Side-chain replacements in a minibinder against a 4Fe-4S binding domain protein

The starting design was a helical minibinder of 66 residues, modelled against a largely loop-built surface of a 4Fe-4S binding domain protein from Selenomonadaceae. All structures and binding outcomes described here were predicted by computation, and none was measured.

Target sequence: MKPHQLGFQIDLSRCIGCHACVNACNHKHAGIHTVFRHLKTVKDSHDCLTLACNHCAAPECIRVCPSHCYSKLRNGIVIHHSTACTGCGRCVGACPFHAPRLLPQTKKVDKCDLCWDRLQQDLPPACVNACLMGALRLVDMRTVPPDLRQMADSYAMTTFTRPSICILPAQPTTCFWRTEEHHDHN

Starting design: DLEEKLEPLVIAAFKEIKASIKSDEEKAQKRLETFIRLLARYLGEDEEKVREIIIRIMRRHRRLLQ

Folding the sequences together gives this model.
């Protein structure tokens, strides 16, 4: 398999908010007291959106790092190499998702690496593996239809970095011809 | 109605699993996998259909998992 731009598909209709993906990420990265993956409540709804680094096509973290600690792999994964990291925090501030985290134990930055070590062993990312409801999946963004990428805009996600995320809505709001709650909200 | 009959069972299963989700995530995953597999066998249904039922129930009871 030669994926070009790996990312996450998140199906809001399947997410129950159980935090299994968050906890799996924390256990995989044992020895880190920060959470790389977290759940966000979708505005004006009860849906949960699981988020981590979006491994952007135009990553701000790479652009701003004065120590050149970042690389983008051929499969699209953005990797932080901590050896030269000074902990300056420029990438934390420049990332519109604040995905890089300054770790108190090391005084260096770290973030989601898409579990690259697991992928090299043909294993899914820990968060994907933990999601038994099928809400969180690994995808190649080249295969994602443009309209599904546009749905990320509908969830008020910044797109100037071209984040590698695809969000499937909990209900097709464009397909509802009437309010199913009750008629008073028409 | 299958979903209505299963609702108390699903809620009870997630209350039990909730405590281990943070502290022993692999055990919680295994328990949930086993629950889905056994329920599918008992009902004579696909595991995917059982997951869809669980999703609908637990989306109505999201506060349980807070």
């Amino acid at each position: 398999m030669k994926p070009h731009q790996l990312g996450f598909q998140i199906d809001l209709s399947r997410c129950i908010g159980c935090h299994a993906c968050v906890n799996a990420c924390n256990h995989k990265h044992a020895g880190i007291h920060t959470v790389f993956r977290h759940l966000k409540t979708v505005k004006d709804s009860h849906d949960c959106l699981t988020l981590a680094c979006n491994h952007c096509a135009a990553p701000e973290c790479i652009r701003v790092c004065p120590s050149h600690c970042y690389s983008k792999l051929r499969n699209g994964i953005v990797i932080h190499h901590s050896t030269a990291c000074t902990g300056c925090g420029r990438c934390v501030g420049a990332c519109p998702f604040h995905a890089p985290r300054l770790l108190p134990q090391t005084k260096k930055v770290d973030k989601c690496d898409l579990c690259w070590d697991r992928l090299q062993q043909d294993l899914p990312p820990a968060c994907v593996n933990a999601c038994l409801m099928g809400a969180l999946r690994l995808v190649d963004m080249r295969t994602v239809p443009p309209d599904l990428r546009q749905m990320a805009d509908s969830y008020a996600m910044t797109t100037f970095t071209r984040p590698s995320i695809c969000i499937l809505p909990a209900q097709p709001t464009t397909c509802f011809w009437r309010t199913e709650e009750h008629h008073d909200h028409n | 109605d299958l979903e209505e009959k299963l609702e108390p069972l699903v809620i009870a299963a997630f209350k039990e699993i909730k405590a281990s989700i943070k502290s022993d995530e692999e055990k919680a995953q295994k328990r949930l996998e086993t629950f889905i597999r056994l329920l599918a066998r008992y009902l004579g249904e696909d595991e995917e259909k059982v997951r869809e039922i669980i999703i609908r129930i637990m989306r109505r009871h999201r506060r349980l998992l807070q």

The binder's third helix supplied much of the interface. Its Ile54, Ile55 and Met58 covered target Ile16 and Met133, while its Glu48 and Arg59 formed salt bridges with target Arg14 and Asp47, respectively. The second helix lay along target Asn23, Ala24, His27, Ala130 and Leu132, and the first reached target Ile16 and Asn23. This design served as the initial running best.

1. R62A removed most of the side chain of binder Arg62, a third-helix residue that lay against target His46 and hydrogen-bonded to its backbone. The replacement was predicted to make a far looser binder than the running best and was dropped. The variant could not be placed reliably on the target, so its contacts were unknown. A methyl group presumably could supply neither the reach nor the hydrogen bond of arginine.

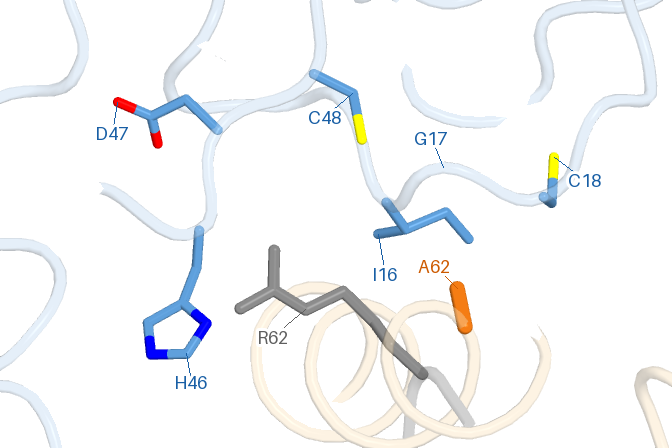
R62A near target His46, Asp47 and Cys48, with the old side chain in gray, the new one in orange and target residues in blue. These views use one predicted model apiece and draw its polar contacts as dashes; a bond that most other predictions lack is treated as absent in the text.

2. I54L moved the branch point of binder Ile54, which rested on target Met133 from the third helix. The computed outcome was a less stable complex, and isoleucine stayed. Leu54 had no lasting contact with the target, and losses elsewhere included the backbone hydrogen bond from binder Ile21 to target Asn23. Since the two isomers are similarly hydrophobic, shape probably mattered here.

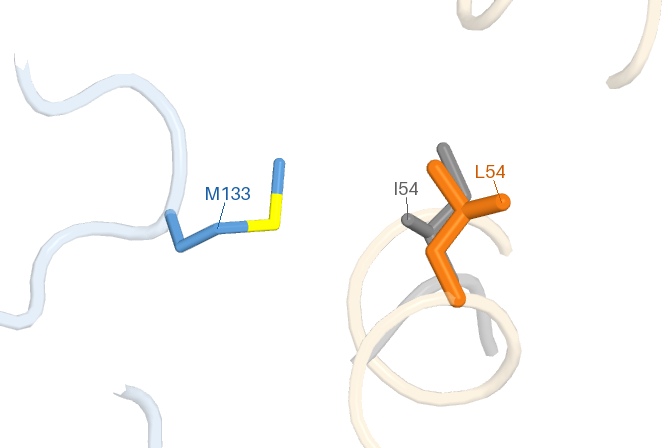
I54L beside target Met133.

3. R62Y put an aromatic ring in place of the binder arginine that touched target His46 and bonded to its backbone. In the prediction this disfavored complex formation, and it was not retained. Tyr62 still leaned on His46 but lacked the hydrogen bond, while binder Leu65 gained a backbone hydrogen bond to target His19. The milder penalty than with alanine suggested that a large side chain could fill part of arginine's role.

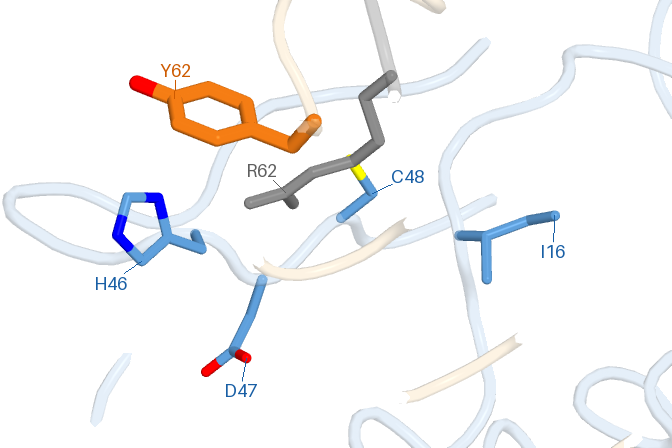
R62Y with target Ile16, His46, Asp47 and Cys48.

4. E25P introduced proline at the start of the binder's second helix, where Glu25 touched target Asn23, Ala24 and His27. The predicted call was far better, and the variant became the running best. Pro25 kept those partners and added target Ala20, while binder Ile21 gained contact with target Ala20 and Leu132. Proline is well suited to the first turn of a helix, and its rigid, nonpolar ring probably matched the target's alanines better than a carboxylate did. The gain came despite some lost third-helix contacts and the approach of binder Arg51 to the like-charged target Arg14.

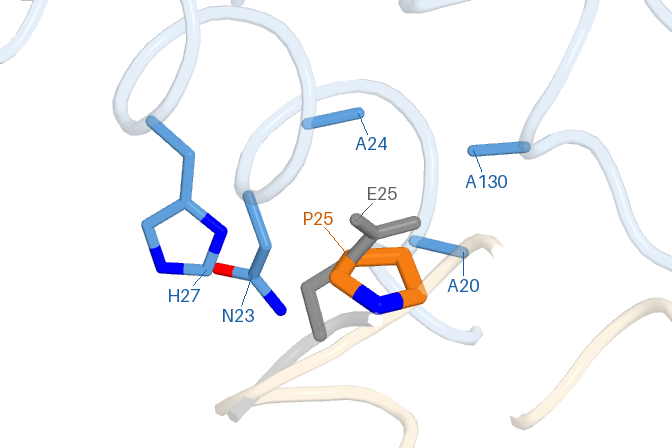
E25P with target Ala20, Asn23, Ala24 and His27.

5. A13E added a negative charge at binder Ala13, a first-helix residue without persistent target contact. It made predicted binding much stronger and was carried forward, so the running best now held A13E+E25P. Glu13 did not engage the target either. Elsewhere, binder Gln29 gained a hydrogen bond to the backbone of target Asn129, and binder Glu33 and Arg59 met target Leu132 and Ser13, respectively, while binder Ile21 lost contacts. An indirect effect on the helix or its placement was possible, but the contacts did not explain so large a gain.

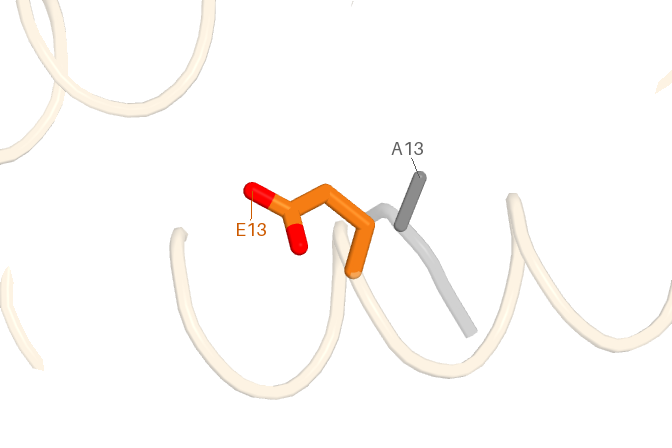
A13E on the binder, with no target residue near enough to be drawn.

6. L65F enlarged binder Leu65, which lay against target Ile16, Gly17 and Cys18 near the end of the third helix. Computed against the running best, the outcome was about flat for binding, and leucine remained. Phe65 touched Gly17 and Cys18 but no longer Ile16, so the larger ring apparently found no additional surface of value.

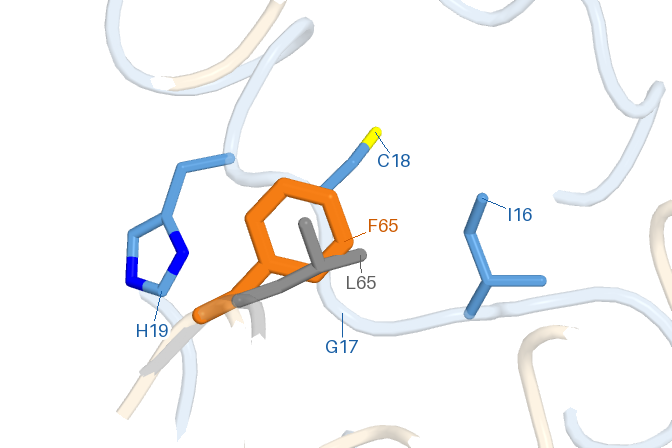
L65F alongside target Ile16, Gly17, Cys18 and His19.

7. E48W exchanged binder Glu48, the third-helix salt-bridge partner of target Arg14, for tryptophan. The modelled result was a far looser binder than the running best, and it was set aside. Trp48 found no stable partner, and binder Ile55 lost contact with target Ile16. Binder Glu52 took up a salt bridge with Arg14, which suggested that the geometry of the original pair mattered, or that the bulky indole disturbed the neighboring fit.

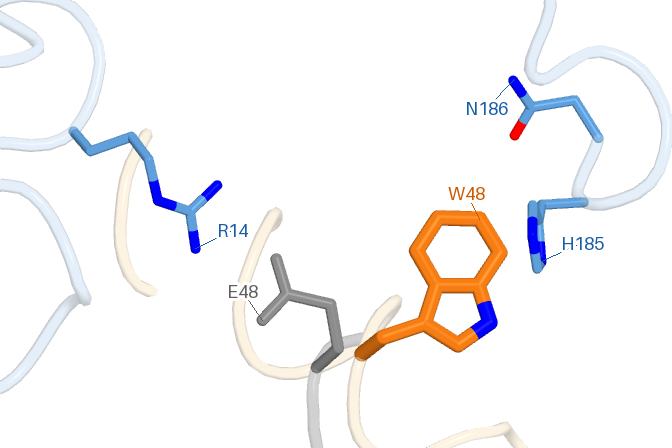
E48W with target Arg14, His185 and Asn186.

8. I55F placed a ring in the middle of the third helix, where binder Ile55 nestled among target Arg14, Ile16 and Met133. The predicted outcome was a greatly destabilized complex, and the replacement was discarded. Phe55 kept Arg14 and Met133 but lost Ile16. The binder shifted on the target, giving up its Glu48 salt bridge and Gln29 hydrogen bond, although its Ile21 regained contacts. The ring was probably the wrong shape for a space that suited a compact, branched side chain.

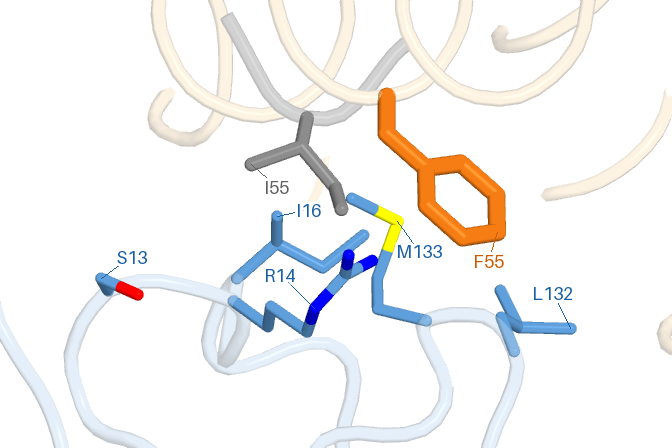
I55F among target Arg14, Ile16, Leu132 and Met133.

9. D24E lengthened binder Asp24, which sat in the loop before the second helix and had no regular contact with the target. Complex formation was predicted to be essentially unaffected, and the running best stood. Glu24 likewise stayed clear of the target, and keeping the same charge outside the interface probably changed little.

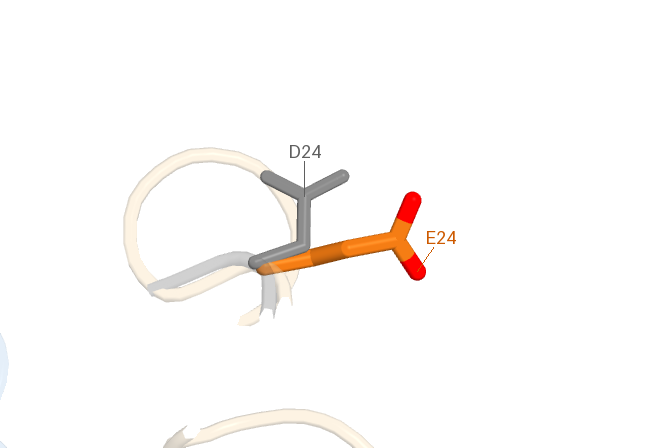
D24E on the binder, with no target residue within drawing range.

10. Q29R altered binder Gln29 in the second helix, which hydrogen-bonded to the backbone of target Asn129 and touched target Leu132. The computed call was no real difference, so glutamine was kept. Arg29 lay across target Asn129, Ala130 and Leu132 without the hydrogen bond. Binder Pro25 gained target Ala24, and binder Glu33 lost target Leu132. Broader surface contact may have offset the missing bond.

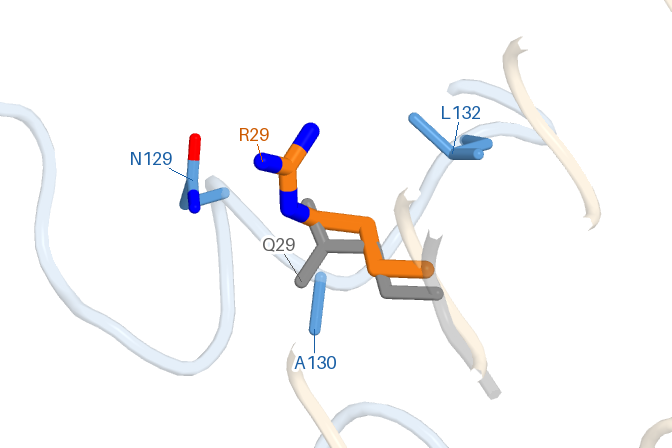
Q29R with target Asn129, Ala130 and Leu132.

11. L65S substituted a small polar residue for the binder leucine that covered target Ile16, Gly17 and Cys18. Predicted binding was scarcely different, and the replacement was not adopted. Ser65 made no sustained contact, while binder Arg63 and Gln66 took over from Arg62 in resting against target His46. Either the leucine contributed little or this rearrangement compensated for it.

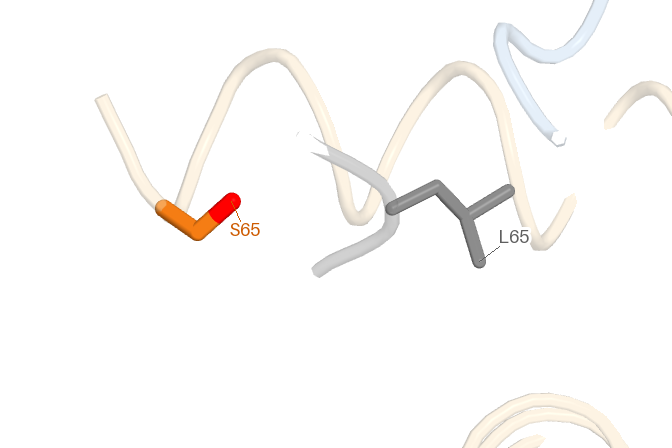
L65S, with the old binder laid onto the new pose and no target residue close enough to be drawn.

12. L32S shortened binder Leu32, a second-helix residue in contact with target Leu132. Relative to the running best, the computed outcome was roughly neutral for binding, and leucine stayed. Ser32 still reached Leu132. The binder's first helix gained contacts through Phe14 and Ile21, while its Gln29 hydrogen bond was among the losses, and these changes may have balanced.

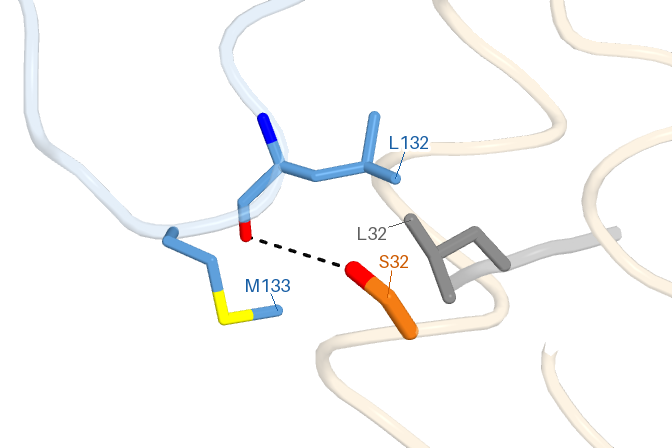
L32S beside target Leu132 and Met133.

13. L65N brought an amide to the binder position where leucine met target Ile16, Gly17 and Cys18. The binder was expected to be neither appreciably tighter nor looser, and the running best was unchanged. Asn65 had no enduring contact, and binder Arg63 again replaced Arg62 in lying against target His46. Together with the phenylalanine and serine variants, this implied that position 65 did not need a hydrophobic side chain.

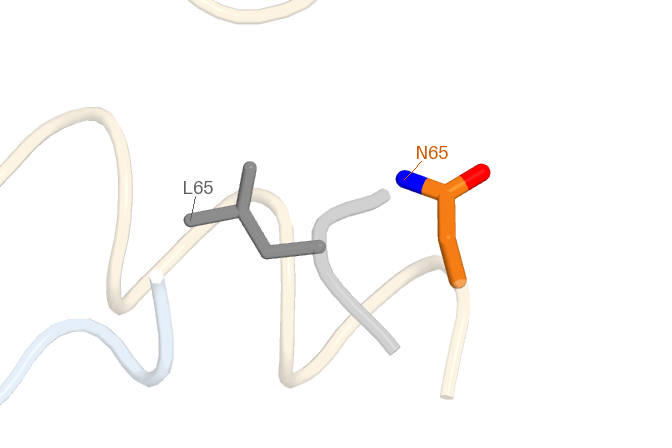
L65N, with the old binder superposed on the new pose and no target residue near enough to show.

14. I55Q put a polar side chain where binder Ile55 contacted target Arg14, Ile16 and Met133. The modelled outcome was a much less stable complex, and isoleucine was retained. Gln55, like Phe55, kept Arg14 and Met133 but lost Ile16, and binder Ile54 also parted from target Met133. The shared loss suggested that position 55 needed both nonpolar character and a shape able to fit against target Ile16.

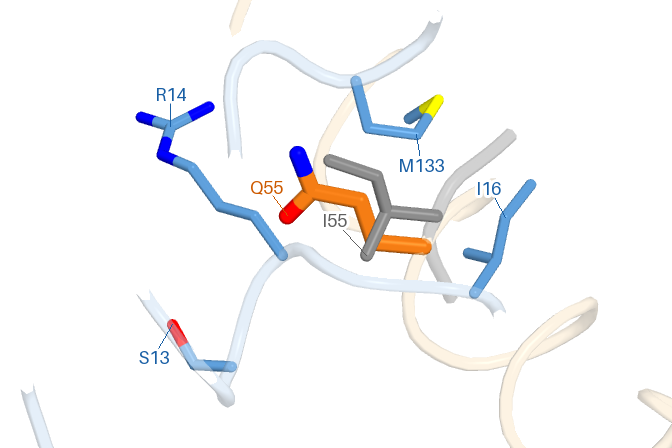
I55Q with target Ser13, Arg14, Ile16 and Met133.

15. E26H replaced binder Glu26, which only grazed target His27 from early in the second helix. It was predicted to disfavor complex formation strongly and was not kept. His26 merely brushed target Asn129, while neighboring binder Pro25 lost target Asn23 and His27. New contacts through binder Ile21 and Gln29 evidently did not compensate. Glutamate often stabilizes the amino-terminal end of a helix, so it may have helped to position Pro25, although its own faint contact could not explain the penalty.

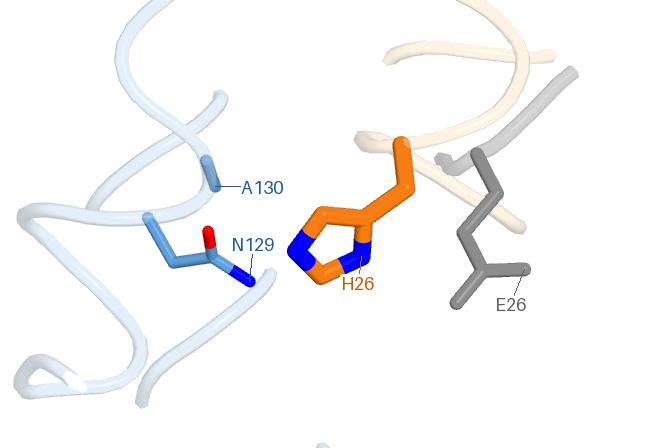
E26H near target Asn129 and Ala130, with the old binder laid onto the new pose.

The best design overall was A13E+E25P, which had a confidently modelled interface and was predicted to bind far better than the start.

Final design: DLEEKLEPLVIAEFKEIKASIKSDPEKAQKRLETFIRLLARYLGEDEEKVREIIIRIMRRHRRLLQ

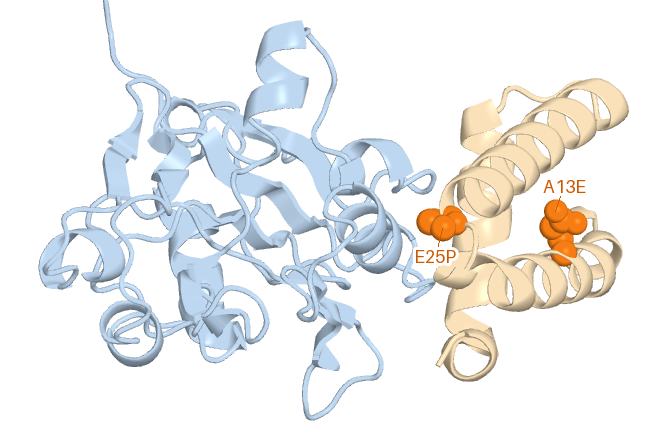
The whole final complex, with the target in pale blue, the binder in pale orange and the side chains changed by A13E+E25P as orange spheres.

Against this target, the predictions favored a third helix with branched, nonpolar side chains, specifically isoleucine at binder positions 54 and 55, over the patch formed by target Ile16 and Met133. Around that core they favored an acid at binder position 48 for target Arg14, and arginine at 62 for the backbone of target His46. Binder Phe14, Arg51, Met58 and Arg59 also formed part of the interface but were never varied. Proline was preferred at binder position 25, against the target helix bearing Asn23 and His27, and glutamate at binder positions 13 and 26 despite little or no direct contact. Binder positions 24, 29, 32 and 65 tolerated the replacements tried. The predictions argued against an aromatic or polar residue at 55, leucine at 54, tryptophan at 48, histidine at 26, and giving up the arginine at 62.